# Side-chain recognition between a nanobody and the UPF0179 protein AMQ22_01036

The target is the UPF0179 protein AMQ22_01036 from Euryarchaeota, with this sequence: MILTLLPKNLAKPGFSFVAGEGDKECKECRFYKTCVENLKPGRIYTVSSVRNIEHPCKIHDSGVKIVEVNESKIEAAIPKKYAIEGATSIFSFSCNERCQYHDLCVPDGIKIGDKFHIIAINEKLECPLGNNILRITLKRKD

The starting binder is a nanobody (VHH) of 114 residues: QVQLVESGGGLVQVGGSLRLSCVVSGSIFRYSNVGWYRQAPGKRREMVADISTDGSTNYAGSVKGRFTISRDNAKKTSYLQMNNVKPEDTGVYYCRLYNMFRYWGQGTQVTVSS

Backbone model:
């Protein structure tokens, strides 16, 4: 369970967001540690529950709420030869082609060198370059 | 670092059309509502249009029916189509991502001439 703060209008169960480093004003905020430092910049988090605790915020006029978040599952494409369930793998696939699958091959929330495990192996993708790639659902690991 | 780069600004005649683009680096785009704002000299920055992650749109009354906001998550780009422009549309146009934090571009100048 990880705590952070989100603008009231975004603080809903199931809302996903990318963690950032905060604005200049946030570094002087008494909630900086809980709001910003609890999260790793560039990773994707999903709200699991919303607490009924509100605070004013210098950058969000309507204020913020405390939320519980988890790191989100990621949809990606990887070569079939790397699609091994039951083991921790290192994300190593990349592609420069701007095709319909680009965002799966260069997914948000995980980068080359990160550890992950496969939650689900899904359909084969028709790669324009002829690569033998599969759509997967993964979870990044520390 | 997240970068927002606006383009497509310039000189346009009254009644003309112009399309602005905002290209965003990184994954934050698909998880963010996108807004377009404008600021004329000596005035406060004002909202022009925004588009949510689910595609829902809102427009300032002064631009309804003339401007259209859109987004392309694959290209990490938001567009502002400006039709039937008026002199009061002159200003610097900024894109913004609204997420856990607010992220702003540097802006692109739009000048409407008669």
């Amino acid at each position: 369970m990880i705590l952070t703060l989100l603008p009231k209008n975004l603080a809903k169960p199931g809302f996903s967001f990318v963690a950032g480093e905060g604005d200049k004003e946030c570094k002087e905020c008494r909630f900086y540690k809980t709001c910003v430092e609890n999260l790793k910049p560039g990773r994707i988090y999903t709200v699991s529950s919303v607490r009924n605790i509100e605070h004013p915020c210098k950058i969000h006029d309507s204020g913020v709420k405390i939320v519980e978040v988890n790191e989100s599952k990621i949809e990606a494409a990887i070569p079939k030869k790397y699609a091994i369930e039951g083991a921790t793998s290192i994300f190593s696939f990349s592609c420069n082609e701007r095709c319909q699958y680009h965002d799966l091959c260069v997914p948000d929330g995980i980068k080359i060198g990160d550890k992950f495990h496969i939650i689900a192996i899904n359909e084969k993708l028709e790669c324009p370059l002829g690569n033998n790639i599969l759509r997967i659902t993964l979870k990044r690991k520390d | 670092q997240v970068q927002l780069v606006e383009s497509g600004g310039g000189l346009v005649q009254v009644g003309g059309s112009l399309r602005l683009s905002c290209v965003v680096s990184g994954s934050i785009f698909r998880y963010s509502n996108v807004g377009w704002y404008r600021q004329a000299p000596g005035k406060r920055r004002e909202m022009v249009a925004d588009i949510s992650t689910d595609g829902s749109t809102n427009y300032a009354g002064s631009v309804k029916g003339r401007f259209t906001i859109s987004r392309d998550n694959a290209k990490k780009t938001s567009y502002l189509q400006m039709n039937n422009v008026k002199p009061e549309d002159t200003g610097v146009y900024y894109c913004r991502l609204y997420n856990m934090f607010r992220y702003w571009g540097q802006g692109t100048q739009v000048t409407v001439s008669s």

Residues are numbered sequentially along each chain, without an antibody numbering scheme. All structures and outcomes here are model predictions, and none has been checked by experiment.

The site on the target combines strand residues (Leu6, Pro7, Phe15 to Val18, Ile44), helical residues (Asn9, Leu10, Cys26, Cys35, Val36, Asp103) and loop residues (Gly20 to Asp23, Leu39, Ile59, His60, Gln100, Asp108).

The starting binder meets this surface with two loops. In CDR1, Ser27, Ile28, Arg30 and Tyr31 face the target's Ser16 to Val18, Ile44, Asp103 and Asp108. In CDR3, Tyr98 rests on the target's Leu10, and Met100 lies against Leu6, Phe17, Cys35 and Leu39 while its backbone hydrogen-bonds to His60. The binder's Phe101 and Arg102 reach the loops around the target's Gly20 and Ile59.

Each variant carries one substitution and is compared with the baseline, the best design up to that point, beginning with the starting binder.

## 1. R30Y in CDR1

Per the model, R30Y probably lowers affinity for the target. The binder's Arg30 lies against the target's Asp103 and forms salt bridges with both Asp103 and Asp108. The tyrosine variant cannot be placed reliably, so its contacts are unknown. A rigid, neutral ring plausibly suits this acidic patch less well than a flexible, positively charged chain. The baseline keeps Arg30.

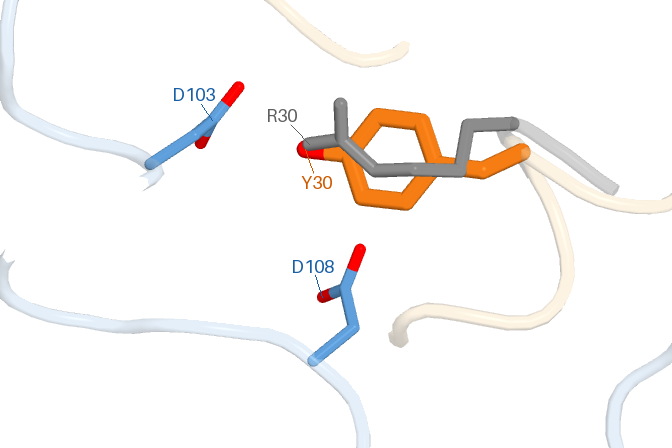
R30Y overlaid on the baseline pose near Asp103 and Asp108, with the old side chain in gray, the new one in orange and target residues in blue. Each close-up shows one of several predicted models, with close polar atoms joined by dashes; a bond that most other predictions lack is treated as absent in the text.

## 2. I28V in CDR1

Scoring I28V suggests poorer binding to the target. The binder's Ile28 makes a hydrophobic contact with the target's Val18, and the valine variant yields no dependable binding arrangement. Valine keeps the branching of isoleucine and is only one carbon smaller, so the known contacts do not readily explain the result. Ile28 stays.

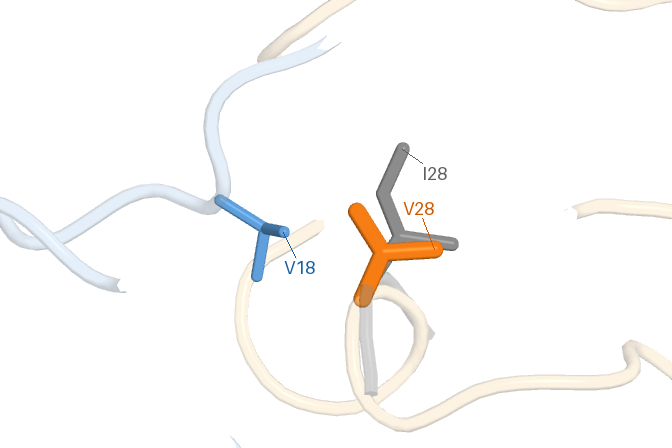
I28V overlaid on the baseline pose beside the target's Val18.

## 3. N99K in CDR3

N99K is evaluated for its effect on binding, and the prediction is unfavorable. The binder's Asn99 only grazes the target's Pro7, Leu10, Phe17, Val18 and His60. With lysine here, the model does not settle on a complex. These surroundings are mostly nonpolar and include no acidic partner, so a long, charged side chain may be hard to accommodate. The substitution is dropped.

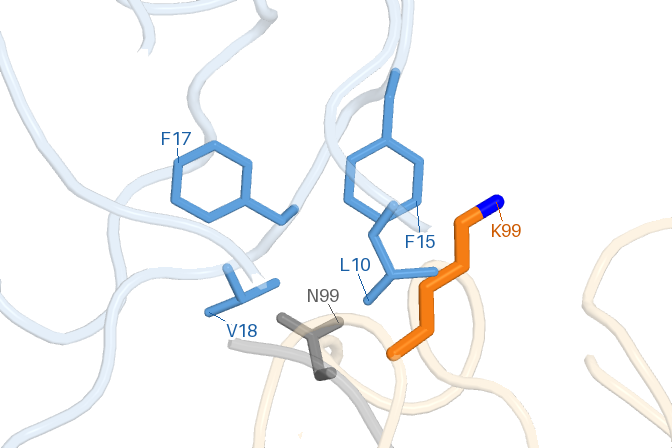
N99K overlaid on the baseline pose among the target's Leu10, Phe15, Phe17 and Val18.

## 4. N99W in CDR3

When introduced into this binder, N99W is predicted to impair binding. Tryptophan might in principle turn the light contacts of Asn99 into extensive hydrophobic packing, but the variant's position on the target is uncertain. Since lysine and tryptophan differ in chemistry and both exceed asparagine in size, limited room is a reasonable inference. The baseline is unchanged.

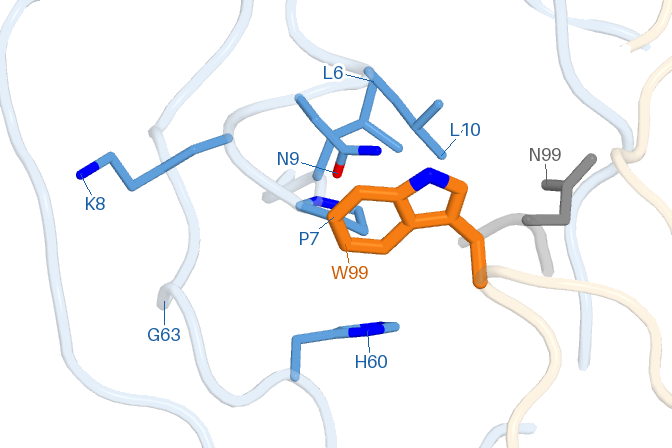
N99W overlaid on the baseline pose near the target's Leu6 to Leu10, His60 and Gly63.

## 5. F101S in CDR3

The F101S variant looks, in the model, like a worse binder than the baseline. The binder's Phe101 sits against the target's Gly20, Gly22, Cys26, Val36 and Ile59, whereas the serine variant has no well-defined placement. Glycines leave the backbone exposed, offering a surface that a flat ring can cover closely. Serine is probably too small and polar to do the same, and Phe101 is retained.

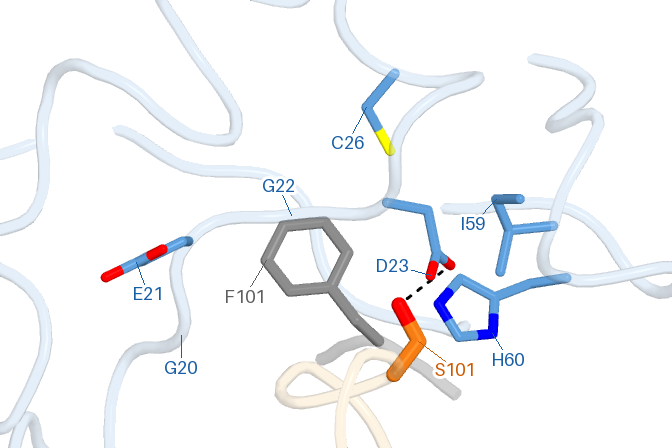
F101S with the target's Gly20 to Asp23, Cys26, Ile59 and His60.

## 6. R102I in CDR3

According to the model, R102I probably boosts affinity for the target. The binder's Arg102 lies against the target's Ile59 and His60 and hydrogen-bonds to the backbone of Ile59. Isoleucine gives up that bond but keeps the packing against both residues. Nearby, the binder's Tyr98 gains contact with the target's Pro7 and Asn9.

A compact hydrophobic side chain appears sufficient here, and it may let CDR3 seat more closely. An exposed hydrogen bond can be worth little because water competes for both partners. R102I enters the baseline.

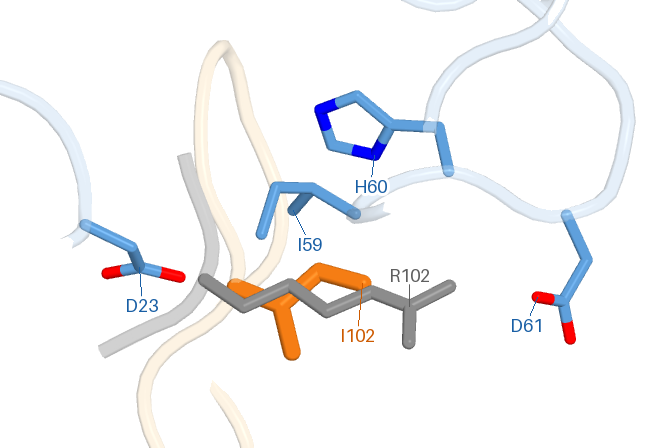
R102I with the target's Asp23, Ile59, His60 and Asp61.

## 7. N99S in CDR3

Scoring N99S suggests much better binding to the target. In the current baseline, the binder's Asn99 brushes the target's Pro7, Leu10, Phe15 and His60. Serine touches the same residues and Phe17, all just as lightly, while the binder's Phe101 adds contact with the target's Glu21.

These modest changes do not by themselves account for so large a gain. Together with the lysine and tryptophan variants, the result suggests that a small residue at position 99 leaves room for the rest of the loop to fit. N99S is carried forward alongside R102I.

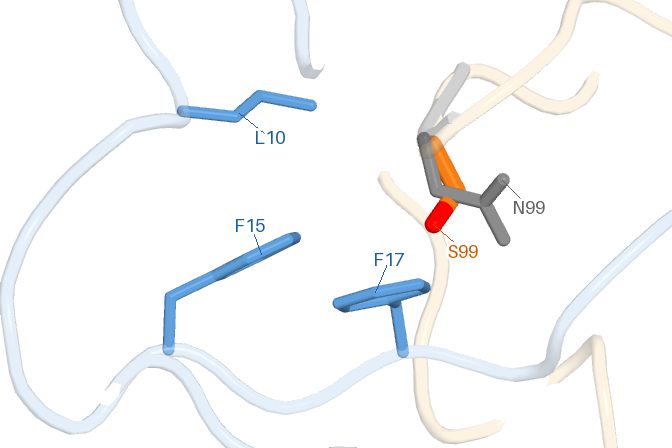
N99S beside the target's Leu10, Phe15 and Phe17.

## 8. N33Y in CDR1

N33Y is assessed for its effect on binding, and the computed verdict is neutral. The binder's Asn33 makes only marginal contact with the target's Leu10, and tyrosine packs against it properly. An aromatic ring is a natural partner for leucine, yet the added contact brings no clear benefit, perhaps because Tyr98 of the binder already covers part of that residue. The baseline keeps Asn33.

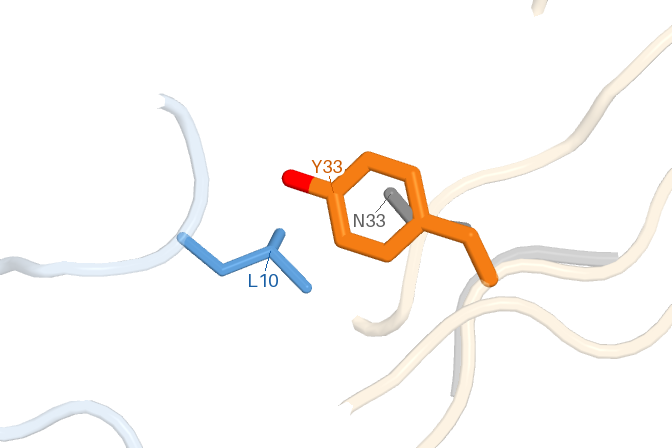
N33Y beside the target's Leu10.

## 9. Y31L in CDR1

Placed in this binder, Y31L is expected to have little effect on binding. The binder's Tyr31 spans the target's Ser16, Phe17, Val18 and Ile44, while leucine retains Phe17 and Ile44. The smaller footprint seems adequate, which suggests that hydrophobic contact matters more here than the ring or its hydroxyl. With no clear gain, Tyr31 remains.

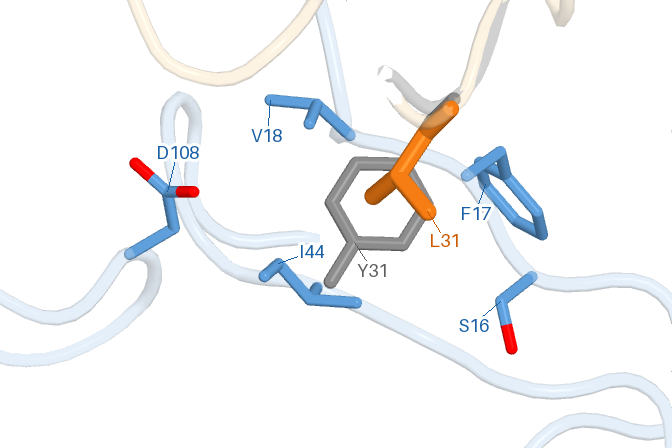
Y31L with the target's Ser16, Phe17, Val18, Ile44 and Asp108.

## 10. R30K in CDR1

The R30K variant is predicted to be neither a better nor a worse binder than the baseline. The binder's Arg30 now forms a salt bridge with the target's Asp103, whereas lysine holds no persistent contact. The neighboring Tyr31 also loses its packing against the target's Phe17.

The salt bridge therefore seems dispensable. Lysine preserves the positive charge and flexibility that tyrosine lacks, which could explain their different outcomes, although they are tested on different baselines. Arg30 is kept.

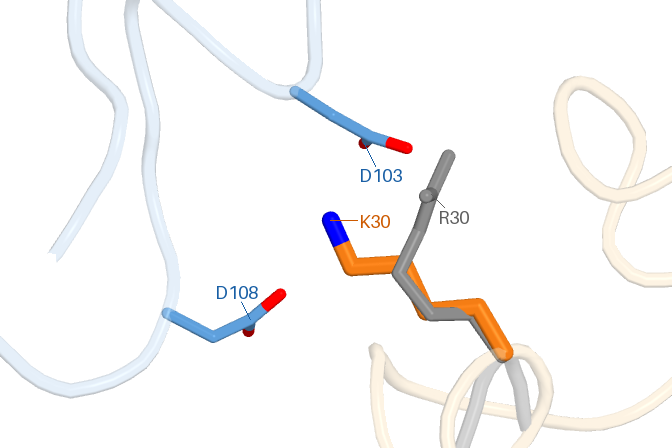
R30K near the target's Asp103 and Asp108.

## 11. F101N in CDR3

Per the model, F101N probably lowers affinity sharply. In this baseline, the binder's Phe101 covers the target's Gly20, Glu21 and Gly22. Asparagine merely skims Gly20, Gly22 and Asp23. Its short, polar amide apparently cannot replace the broad face of the ring, in keeping with the serine result. The substitution is not adopted.

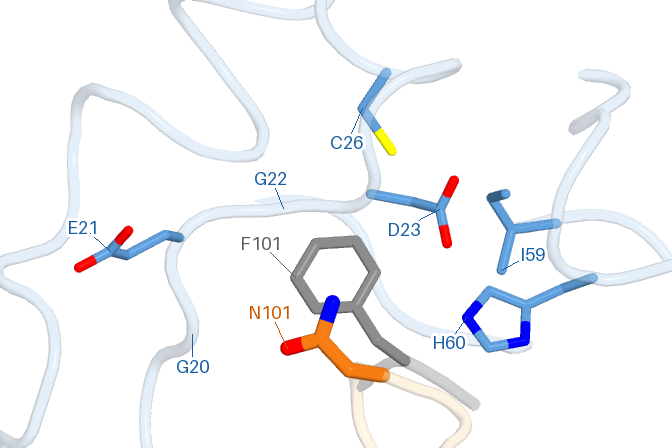
F101N with the target's Gly20 to Asp23, Cys26, Ile59 and His60.

## 12. F101D in CDR3

Scoring F101D suggests far poorer binding to the target. Aspartate makes only glancing contact with the target's Gly20, Glu21 and Gly22, where Phe101 lies snugly. Elsewhere, the binder's Ser27 gains a hydrogen bond to the target's Asp108 and its Met100 reaches Val36, but its Tyr98 loses packing against Pro7, Asn9 and His60.

A negative charge near the target's Glu21 may add a penalty. Neutral asparagine also fares very poorly, however, so loss of the large nonpolar ring is the simpler explanation. Phe101 stays.

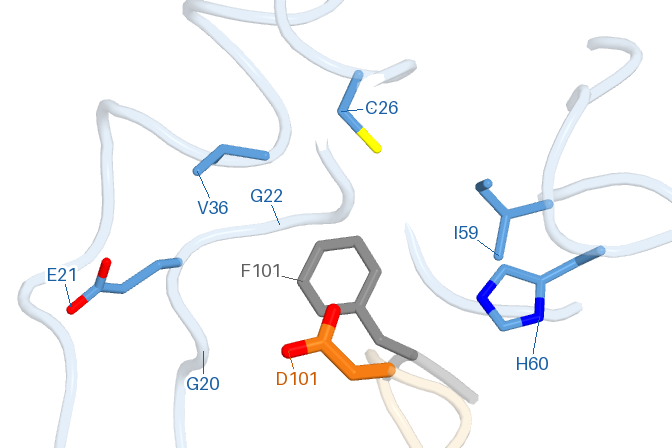
F101D with the target's Gly20 to Gly22, Cys26, Val36, Ile59 and His60.

## 13. Y31D in CDR1

Y31D is evaluated for its effect on binding, and the prediction is strongly unfavorable. The binder's Tyr31 rests on the target's Ser16, Phe17, Val18 and Ile44, and no trustworthy complex emerges with aspartate. Since leucine is tolerated, the likely difficulty is placing a short, charged group on a largely hydrophobic patch, possibly aggravated by the target's nearby Asp108. The baseline keeps Tyr31.

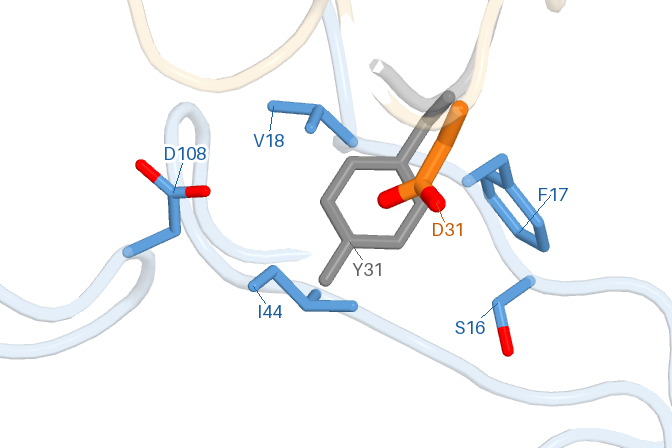
Y31D overlaid on the baseline pose near the target's Ser16, Phe17, Val18, Ile44 and Asp108.

## 14. I28G in CDR1

When introduced into this binder, I28G is predicted to improve binding. The contact between the binder's Ile28 and the target's Val18 disappears, and the backbone of Gly28 hydrogen-bonds to the target's Asp108. The binder's framework residue Ala74 gains packing against the target's Gln100. Meanwhile, the binder's Ser27 no longer packs against Asp108, nor its Phe101 against Glu21.

Glycine permits backbone conformations that branched residues disfavor, and may let CDR1 turn toward Asp108. Valine would offer no such freedom, which fits its poorer result, albeit on an earlier baseline. I28G joins the baseline.

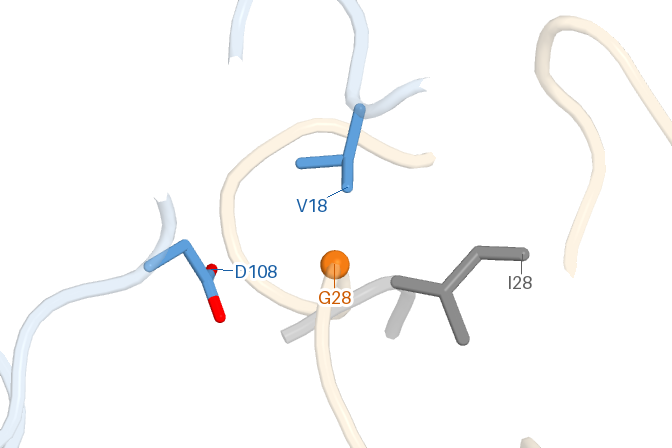
I28G with the target's Val18 and Asp108.

## 15. Y31L in CDR1, alongside Gly28

The Y31L variant looks, by computation, about as good a binder as the baseline. With Gly28 present, the binder's Tyr31 contacts the target's Ser16, Val18, Ile44 and Asp108, while leucine contacts Ser16, Phe17 and Ile44. Both side chains reach Ile44 on both baselines, supporting the inference that either provides enough hydrophobic cover. Tyr31 is retained.

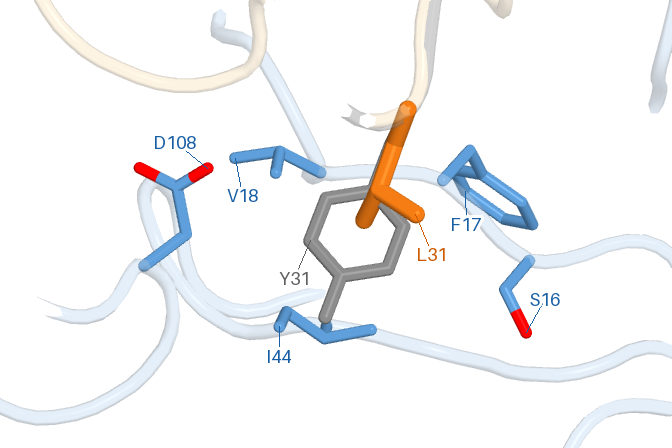
Y31L in the Gly28 design, with the target's Ser16, Phe17, Val18, Ile44 and Asp108.

## The resulting design

The best design overall combines I28G, N99S and R102I. It is predicted to bind far better than the starting nanobody, and its interface is modelled with confidence.

Its sequence is: QVQLVESGGGLVQVGGSLRLSCVVSGSGFRYSNVGWYRQAPGKRREMVADISTDGSTNYAGSVKGRFTISRDNAKKTSYLQMNNVKPEDTGVYYCRLYSMFIYWGQGTQVTVSS

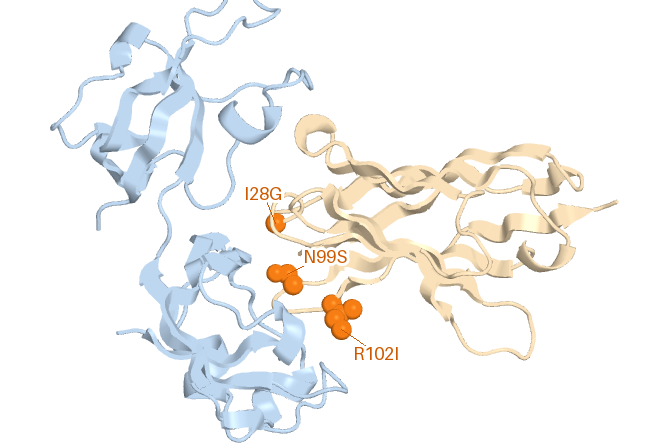
The whole final complex, with the target in pale blue, the binder in pale orange and the side chains that differ from the start as orange spheres.

## What the target wants from a binder

The predictions favor a largely hydrophobic CDR3. The binder's Tyr98 packs against the target's Pro7, Asn9, Leu10 and His60 and hydrogen-bonds to Asn9. Its Met100 contacts Leu6, Phe17, Cys35 and Leu39, with a backbone hydrogen bond to His60. Neither position is varied, so their importance is inferred from contacts alone. Around them, the model prefers a small serine at 99, phenylalanine at 101 over the target's Gly20 and Gly22, and isoleucine at 102 against His60.

In CDR1, the predictions favor glycine at 28, whose backbone bonds to the target's Asp108, and a sizeable hydrophobic residue at 31, either tyrosine or leucine, against Ile44. Position 30 accepts arginine or lysine. Arg30 pairs with the target's Asp103, but also lies near the like-charged Arg135.

The choices predicted to weaken binding are bulky residues at 99, small polar or acidic residues at 101, aspartate at 31, tyrosine at 30 and valine at 28. On this surface, the model favors keeping the hydrophobic contacts at 31 and 101 while using small residues at 28 and 99, which probably give the loops room to fit.